A glycine in a loop of the Holliday junction resolvase offered a binder something unusual: a spot with no side chain, where the backbone itself could be reached. A tyrosine and an aspartate followed it, and arginines lay to either side. The structures and outcomes described here were all computed, and none was checked in the lab.

The target sequence: MKRSFNRDEFVGSLDSRQKGARYERELARKFRAEGYDARRGQQYCGANGDADVVGLPGIHVEAKRVDRLQLQNAMDQAVRDARPGELPAVFHRKNNCKTLVTMRIDDWFKIYREWEAGNEVD

The starting minibinder: MSRKKAYLLRQIKALEKDYKSLIRHAKEAKEAGDLEEAIDLAEGAVHVKAILDSFKEQYKKAQ

Predicted structure:
Amino acid sequence: MKRSFNRDEFVGSLDSRQKGARYERELARKFRAEGYDARRGQQYCGANGDADVVGLPGIHVEAKRVDRLQLQNAMDQAVRDARPGELPAVFHRKNNCKTLVTMRIDDWFKIYREWEAGNEVD
Amino acid sequence: MSRKKAYLLRQIKALEKDYKSLIRHAKEAKEAGDLEEAIDLAEGAVHVKAILDSFKEQYKKAQ
């Protein structure tokens, strides 16, 4: 049985890589619109640490642009790659959906307690 | 100093640092020939400056 190169299969593979890179730029733009000095982690030298997007203080960002996300695997990767003191977070988006952020519940409460404290009436 | 005023001061200091850093990164990207990145970063700096100015105004009004 012969197998021949299929242009559509090749283009699909390149599209997946480009989709990931576009998503990282999208996230960096969103973070900058929120007031942070954010950039893609893939610099010329490739050495801005392990985060996919850098510049969100105290957060390790793992970015996933896929329709079938293995969320626990992505979360485990974020935990492994986070620097000491950073909270690992998975930012992820499916086709035609908004971005969601997933964090471990204990890490989420670190943020929640600060937000709640900021809402006290003077 | 009130908790609100202390919070605003922390945010202003962080926003000033981030603004300066975005301007520097935009300049570096321009010098490296990555004009699309330079424009993206400069636009980011405009956003950060607007937020910074808003927080400075809130700080002036806070007790």
């Amino acid at each position: 049985m012969k197998r021949s190169f299929n242009r559509d299969e090749f283009v699909g593979s390149l599209d997946s890589r480009q989709k990931g890179a576009r998503y990282e730029r999208e996230l960096a733009r969103k973070f900058r619109a929120e007031g942070y000095d954010a950039r893609r982690g893939q610099q010329y030298c490739g050495a801005n640490g392990d985060a996919d997007v850098v510049g969100l203080p105290g957060i390790h960002v793992e970015a996933k642009r896929v329709d079938r996300l293995q969320l626990q695997n992505a979360m485990d990767q974020a935990v492994r790659d986070a620097r000491p003191g950073e909270l690992p977070a998975v930012f992820h988006r499916k086709n035609n959906c908004k971005t969601l952020v997933t964090m471990r519940i204990d890490d989420w409460f670190k943020i929640y307690r600060e937000w709640e404290a900021g809402n006290e009436v003077d | 100093m009130s908790r609100k005023k202390a919070y605003l001061l922390r945010q202003i200091k962080a926003l000033e640092k981030d603004y300066k850093s975005l301007i520097r990164h935009a300049k570096e990207a321009k010098e490296a020939g990555d004009l699309e990145e330079a424009i993206d970063l400069a636009e980011g700096a405009v956003h950060v400056k607007a937020i910074l100015d808003s927080f400075k105004e809130q700080y002036k009004k806070a007790q």

The binder's first helix laid L15, D18, S21, L22 and H25 along the target's G35–R39 loop. Its second helix brought D40, L41, H47, V48 and I51 against the target's R29–E34 helix and G35. Each step applied one or more swaps to the current lead, the best design up to that point.

In the first step, L15P/L22M lowered predicted binding. The binder's L15 had rested on target G35, and L22 on target R32 and D37, but the variant had no reliable docked position. Proline disrupts helices, making it the natural suspect, although the methionine may have contributed.

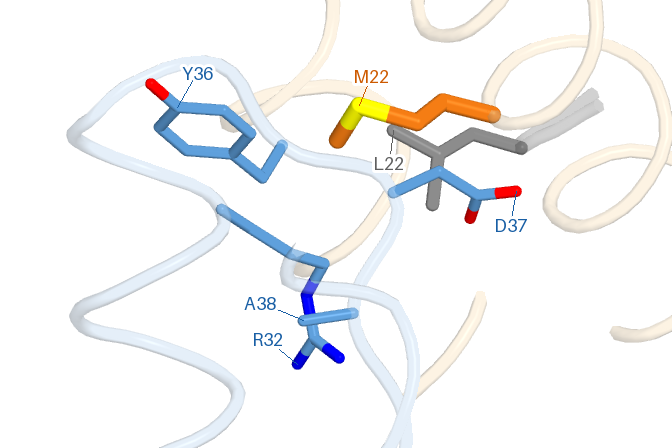
L22M beside target R32, Y36, D37 and A38, with the old side chain in gray, the new one in orange and target residues in blue. Dashes in these pictures mark polar contacts in a single prediction; the discussion ignores those that don't recur across predictions.

What D18M/V48K did to modelled binding was weaken it. The binder's D18 had lain against target Y36 and D37, and V48 against G35. Methionine removed a clash of negative charges, yet the complex became uncertain, perhaps because lysine put a charge where a compact hydrophobic group had fitted.

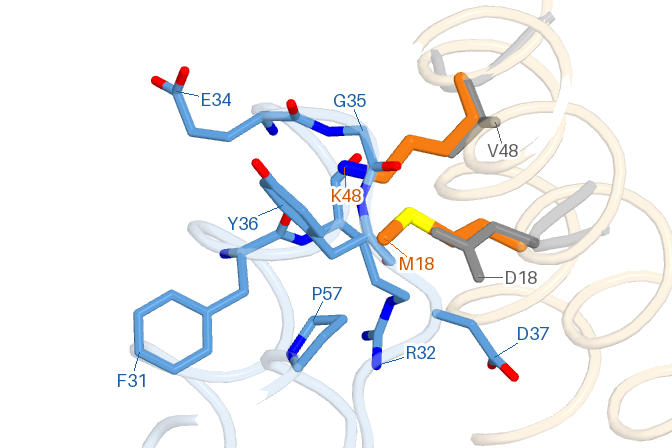
D18M/V48K overlaid on the earlier pose, near target R32, G35, Y36 and D37.

Once D18E/L41P was introduced, the design became a weaker binder by prediction, with no dependable placement. Glutamate kept the negative charge near target D37, while proline replaced a leucine that had leaned on target R32 and probably strained the second helix.

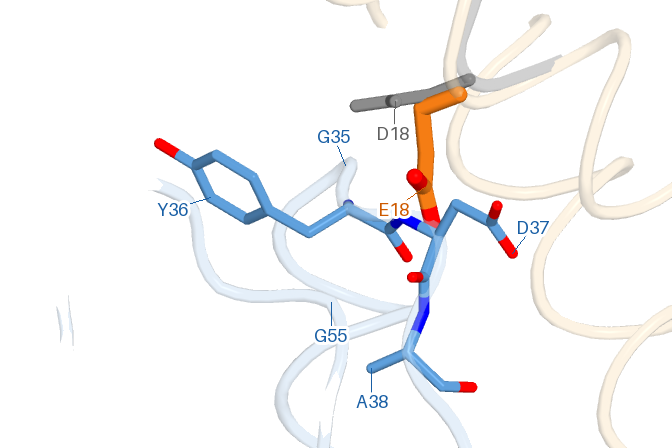
D18E overlaid on the earlier pose, near target G35, Y36 and D37.

When the binder took on S21G/V48I, the result was an improvement in computed binding. Glycine gave up the serine's hydrogen bond to target D37 and only grazed that residue, while isoleucine kept the contact with target G35 and reached Y36 too. This step could not apportion the credit, and both swaps entered the current lead.

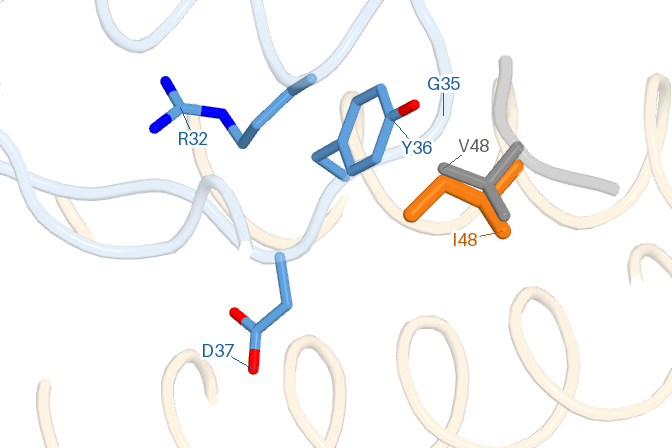
V48I beside target R32, G35, Y36 and D37.

For H25Q/D40E, the binding outlook was strongly negative. The binder's H25 had hydrogen-bonded to target D37 and lain against R39, while D40 had formed a salt bridge with target R29. Both replacements were polar, yet no convincing complex emerged, suggesting that shape or reach mattered at one or both positions.

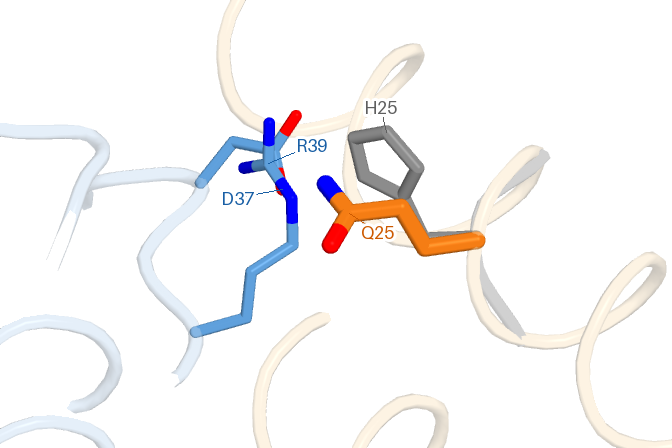
H25Q overlaid on the earlier pose, near target D37 and R39.

With R3K/I51V, the binder's predicted hold on the target loosened. In the current lead, R3 had a salt bridge to target E120, and I51 brushed target A33, E34 and G35. Neither shorter replacement kept a consistent contact, and a new hydrogen bond from binder H47 to the backbone of target A33 apparently did not compensate.

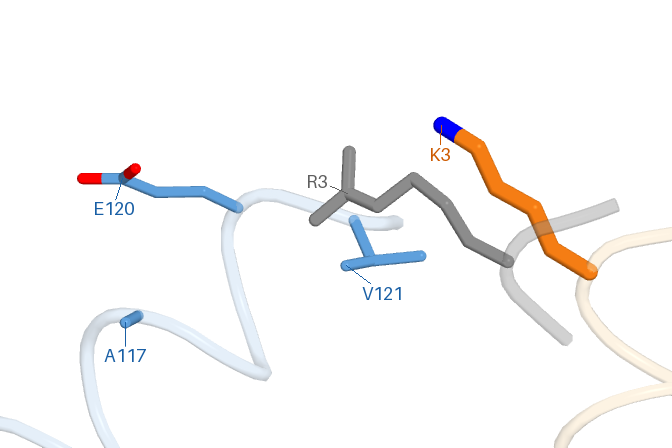
R3K near target A117, E120 and V121.

In the next step, H47M sharply lowered modelled binding and left the docking uncertain. The binder's histidine had only skimmed target R32 in the current lead, so its contacts did not explain a loss this large.

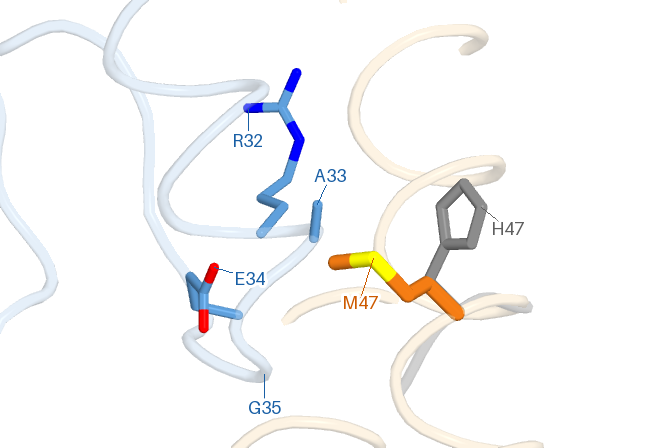
H47M overlaid on the earlier pose, near target R32, A33, E34 and G35.

What G21S/H25A did to predicted binding was weaken it severely, leaving no credible arrangement of the two chains. Serine restored the binder's original residue beside target D37, but alanine could neither hydrogen-bond to D37 nor cover R39 as the histidine had. Losing that ring was a plausible cause, though it was not tested alone.

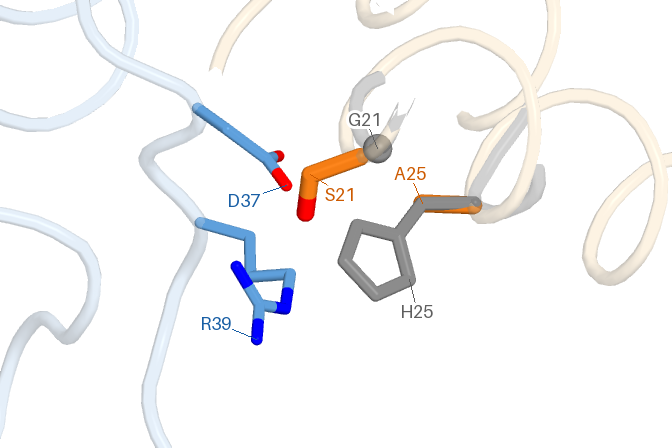
G21S/H25A overlaid on the earlier pose, near target D37 and R39.

Once D18N was introduced, the design became a tighter binder in the model. Asparagine kept the aspartate's contacts with target Y36 and D37 and added a hydrogen bond to the backbone of G35. At nearly the same size, it traded a charge that would repel D37 for an amide able to donate a hydrogen bond, which probably explained the gain. N18 joined the current lead.

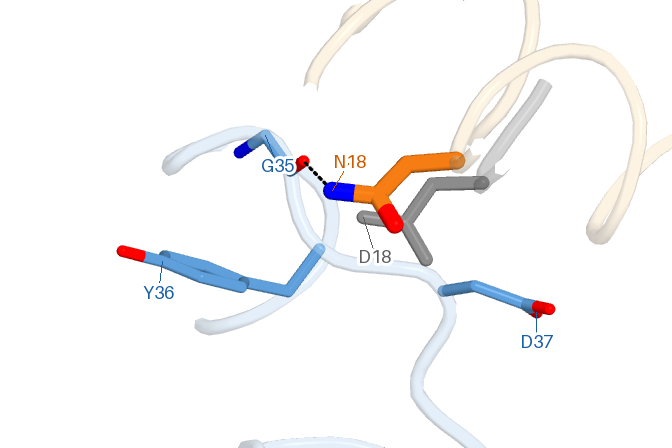
D18N beside target G35, Y36 and D37.

When the binder took on L15R, the result was a loss of predicted binding. Arginine still lay on target G35, as leucine had, and it also hydrogen-bonded to that residue's backbone and touched Y36. The added contacts did not account for the drop, though confining a long, charged side chain may have carried a cost.

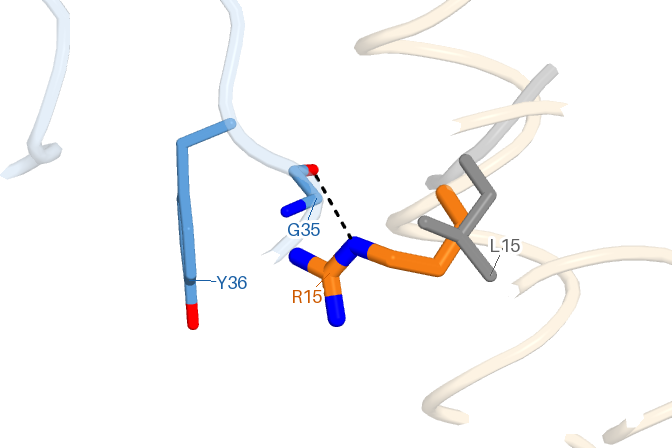
L15R beside target G35 and Y36.

For I48V, the binding outlook was positive. Returning to valine gave up the contact with target Y36 and kept the one with G35, so the smaller side chain presumably fitted the loop more comfortably. The swap was kept, and it hinted that G21 had been the useful half of S21G/V48I, although N18 had arrived in between.

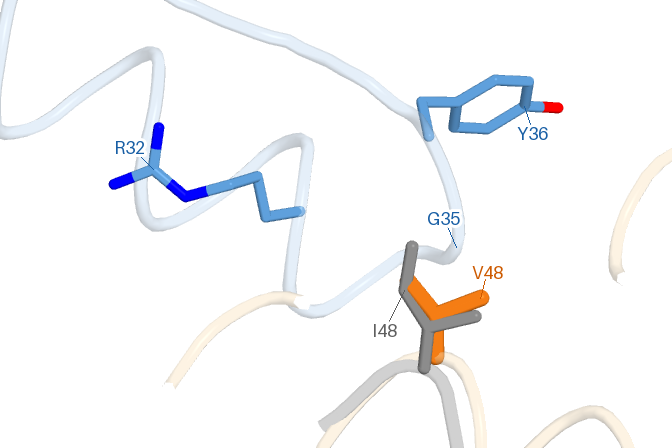
I48V beside target R32, G35 and Y36.

With K4M/G44I, the computed hold on the target loosened drastically, and the binder had no settled position. Its K4 had made only glancing contact with target V121 and D122, and G44 with target R32. A branched side chain in place of glycine may have crowded the interface, but the pair was never separated.

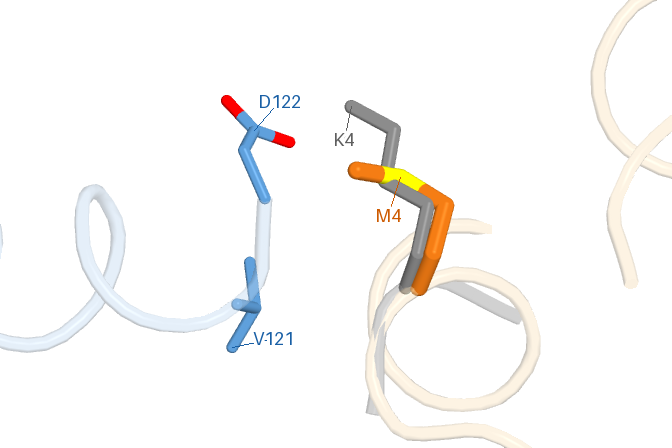
K4M overlaid on the earlier pose, near target V121 and D122.

The swap E36A kept predicted binding about steady. Neither the binder's glutamate nor the alanine had any lasting contact with the target, so there was little to gain or lose. The current lead kept E36.

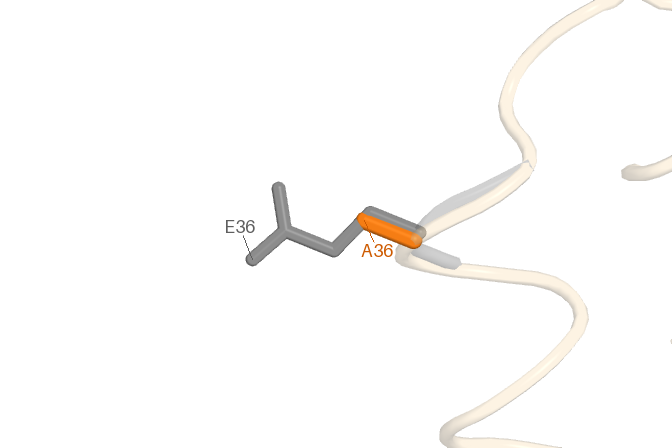
E36A, with no target residue close enough to be drawn.

What L22F/I51M did to modelled binding was weaken it greatly. Methionine sat on target E34 as isoleucine had, while phenylalanine added target G35 and Y36 to the leucine's contacts with R32 and D37. Elsewhere, binder E37 gained a salt bridge to target R32, H47 a hydrogen bond to the target's A33 backbone, and H25 closer packing on target D37. But the binder's L15, N18 and H25 lost their packing on target G35, D37 and R39, respectively. The bulky ring may have pushed the first helix out of its seat.

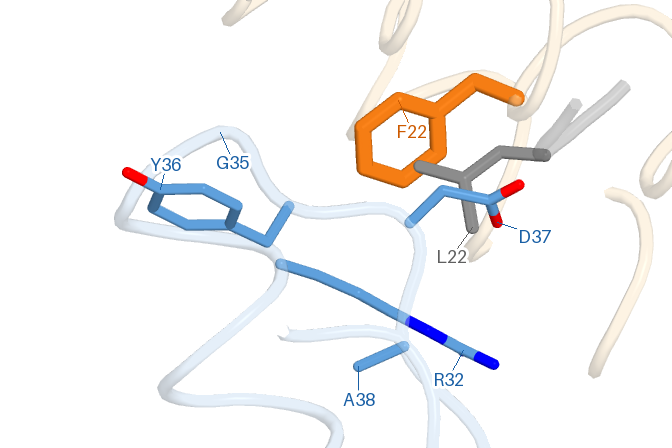
L22F beside target R32, G35, Y36, D37 and A38.

Once G21S/H25W was introduced, the design became a much weaker binder by prediction and could not be placed with confidence. Tryptophan is considerably larger than histidine and probably could not reproduce its fit against target D37 and R39. As before, the returning serine might have shared the blame.

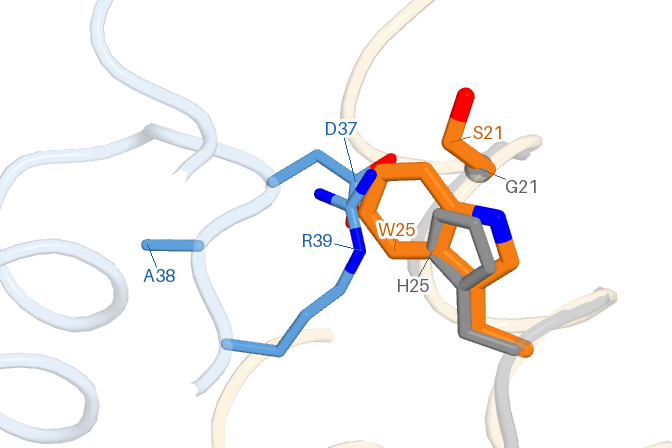
G21S/H25W overlaid on the earlier pose, near target D37, A38 and R39.

When the binder took on L22Y/D40R, the result was a large loss of computed binding, with no trustworthy complex. Tyrosine put a ring where leucine had nestled against target R32 and D37. Arginine replaced the salt bridge partner of target R29 with a like charge. Either could have been enough.

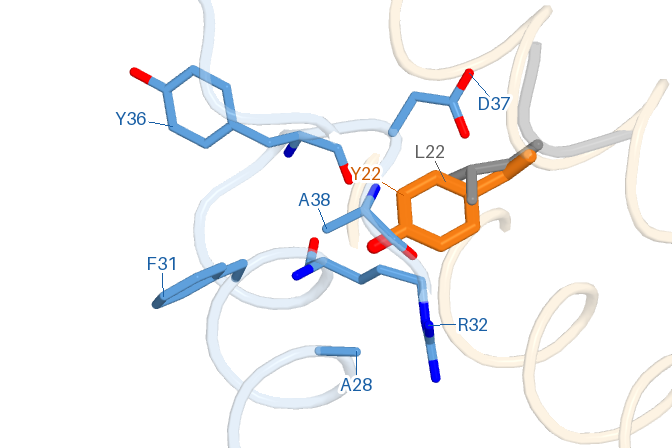
L22Y overlaid on the earlier pose, near target R32, Y36, D37 and A38.

For L15T/H47I, the binding outlook was positive. Threonine touched target G35 more lightly than leucine had, and isoleucine just brushed target R32 and A33, where histidine had rested on A33. Meanwhile, binder D40 gained a salt bridge to target R32. The two swaps may together have let the helices settle closer to that arginine, and both were kept.

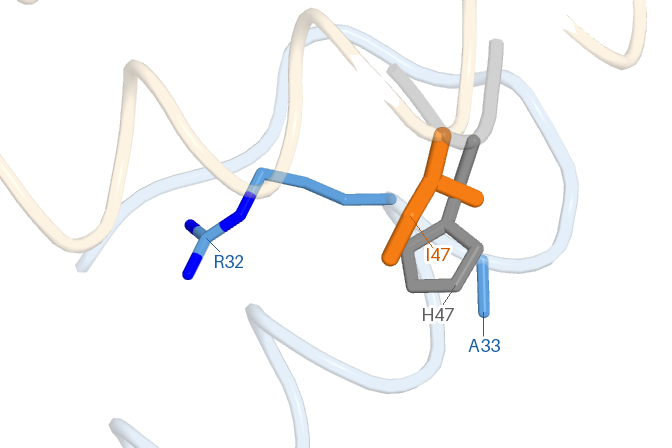
H47I beside target R32 and A33.

That design was the best overall. It differed from the start by L15T/D18N/S21G/H47I and had a confidently modelled interface and far better predicted binding.

Its sequence: MSRKKAYLLRQIKATEKNYKGLIRHAKEAKEAGDLEEAIDLAEGAVIVKAILDSFKEQYKKAQ

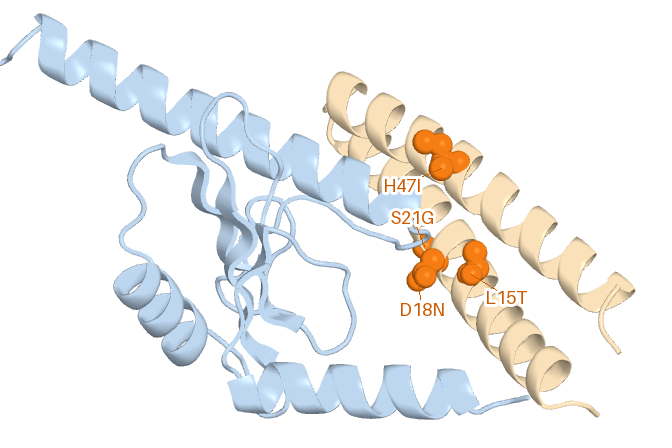
The whole final complex, with the target in pale blue, the binder in pale orange and side chains that differ from the start as orange spheres.

Along the target's loop, the predictions favored a small neutral amide at binder position 18, bonding to the G35 backbone without repelling D37, and a compact valine at 48 over G35. They also favored keeping leucine at 22, against target R32 and D37, and histidine at 25, against target D37 and R39, although these positions were only ever changed in pairs. Facing the target's helix, the preferred design used D40 to pair with both R29 and R32, L41 to cover R32 and I51 to rest on E34. Binder R3 touched target V121 at the edge, and the best design needed only light contact from T15, G21 and I47.

The models disfavored arginine at binder position 15 and methionine at 47. They also disfavored pairs of swaps that put proline in a helix, an aromatic ring at 22, bulk at 44 or a positive charge at 40 or 48. Extra contacts alone did not ensure better predicted binding: this target favored modestly sized side chains and charges that complemented its own.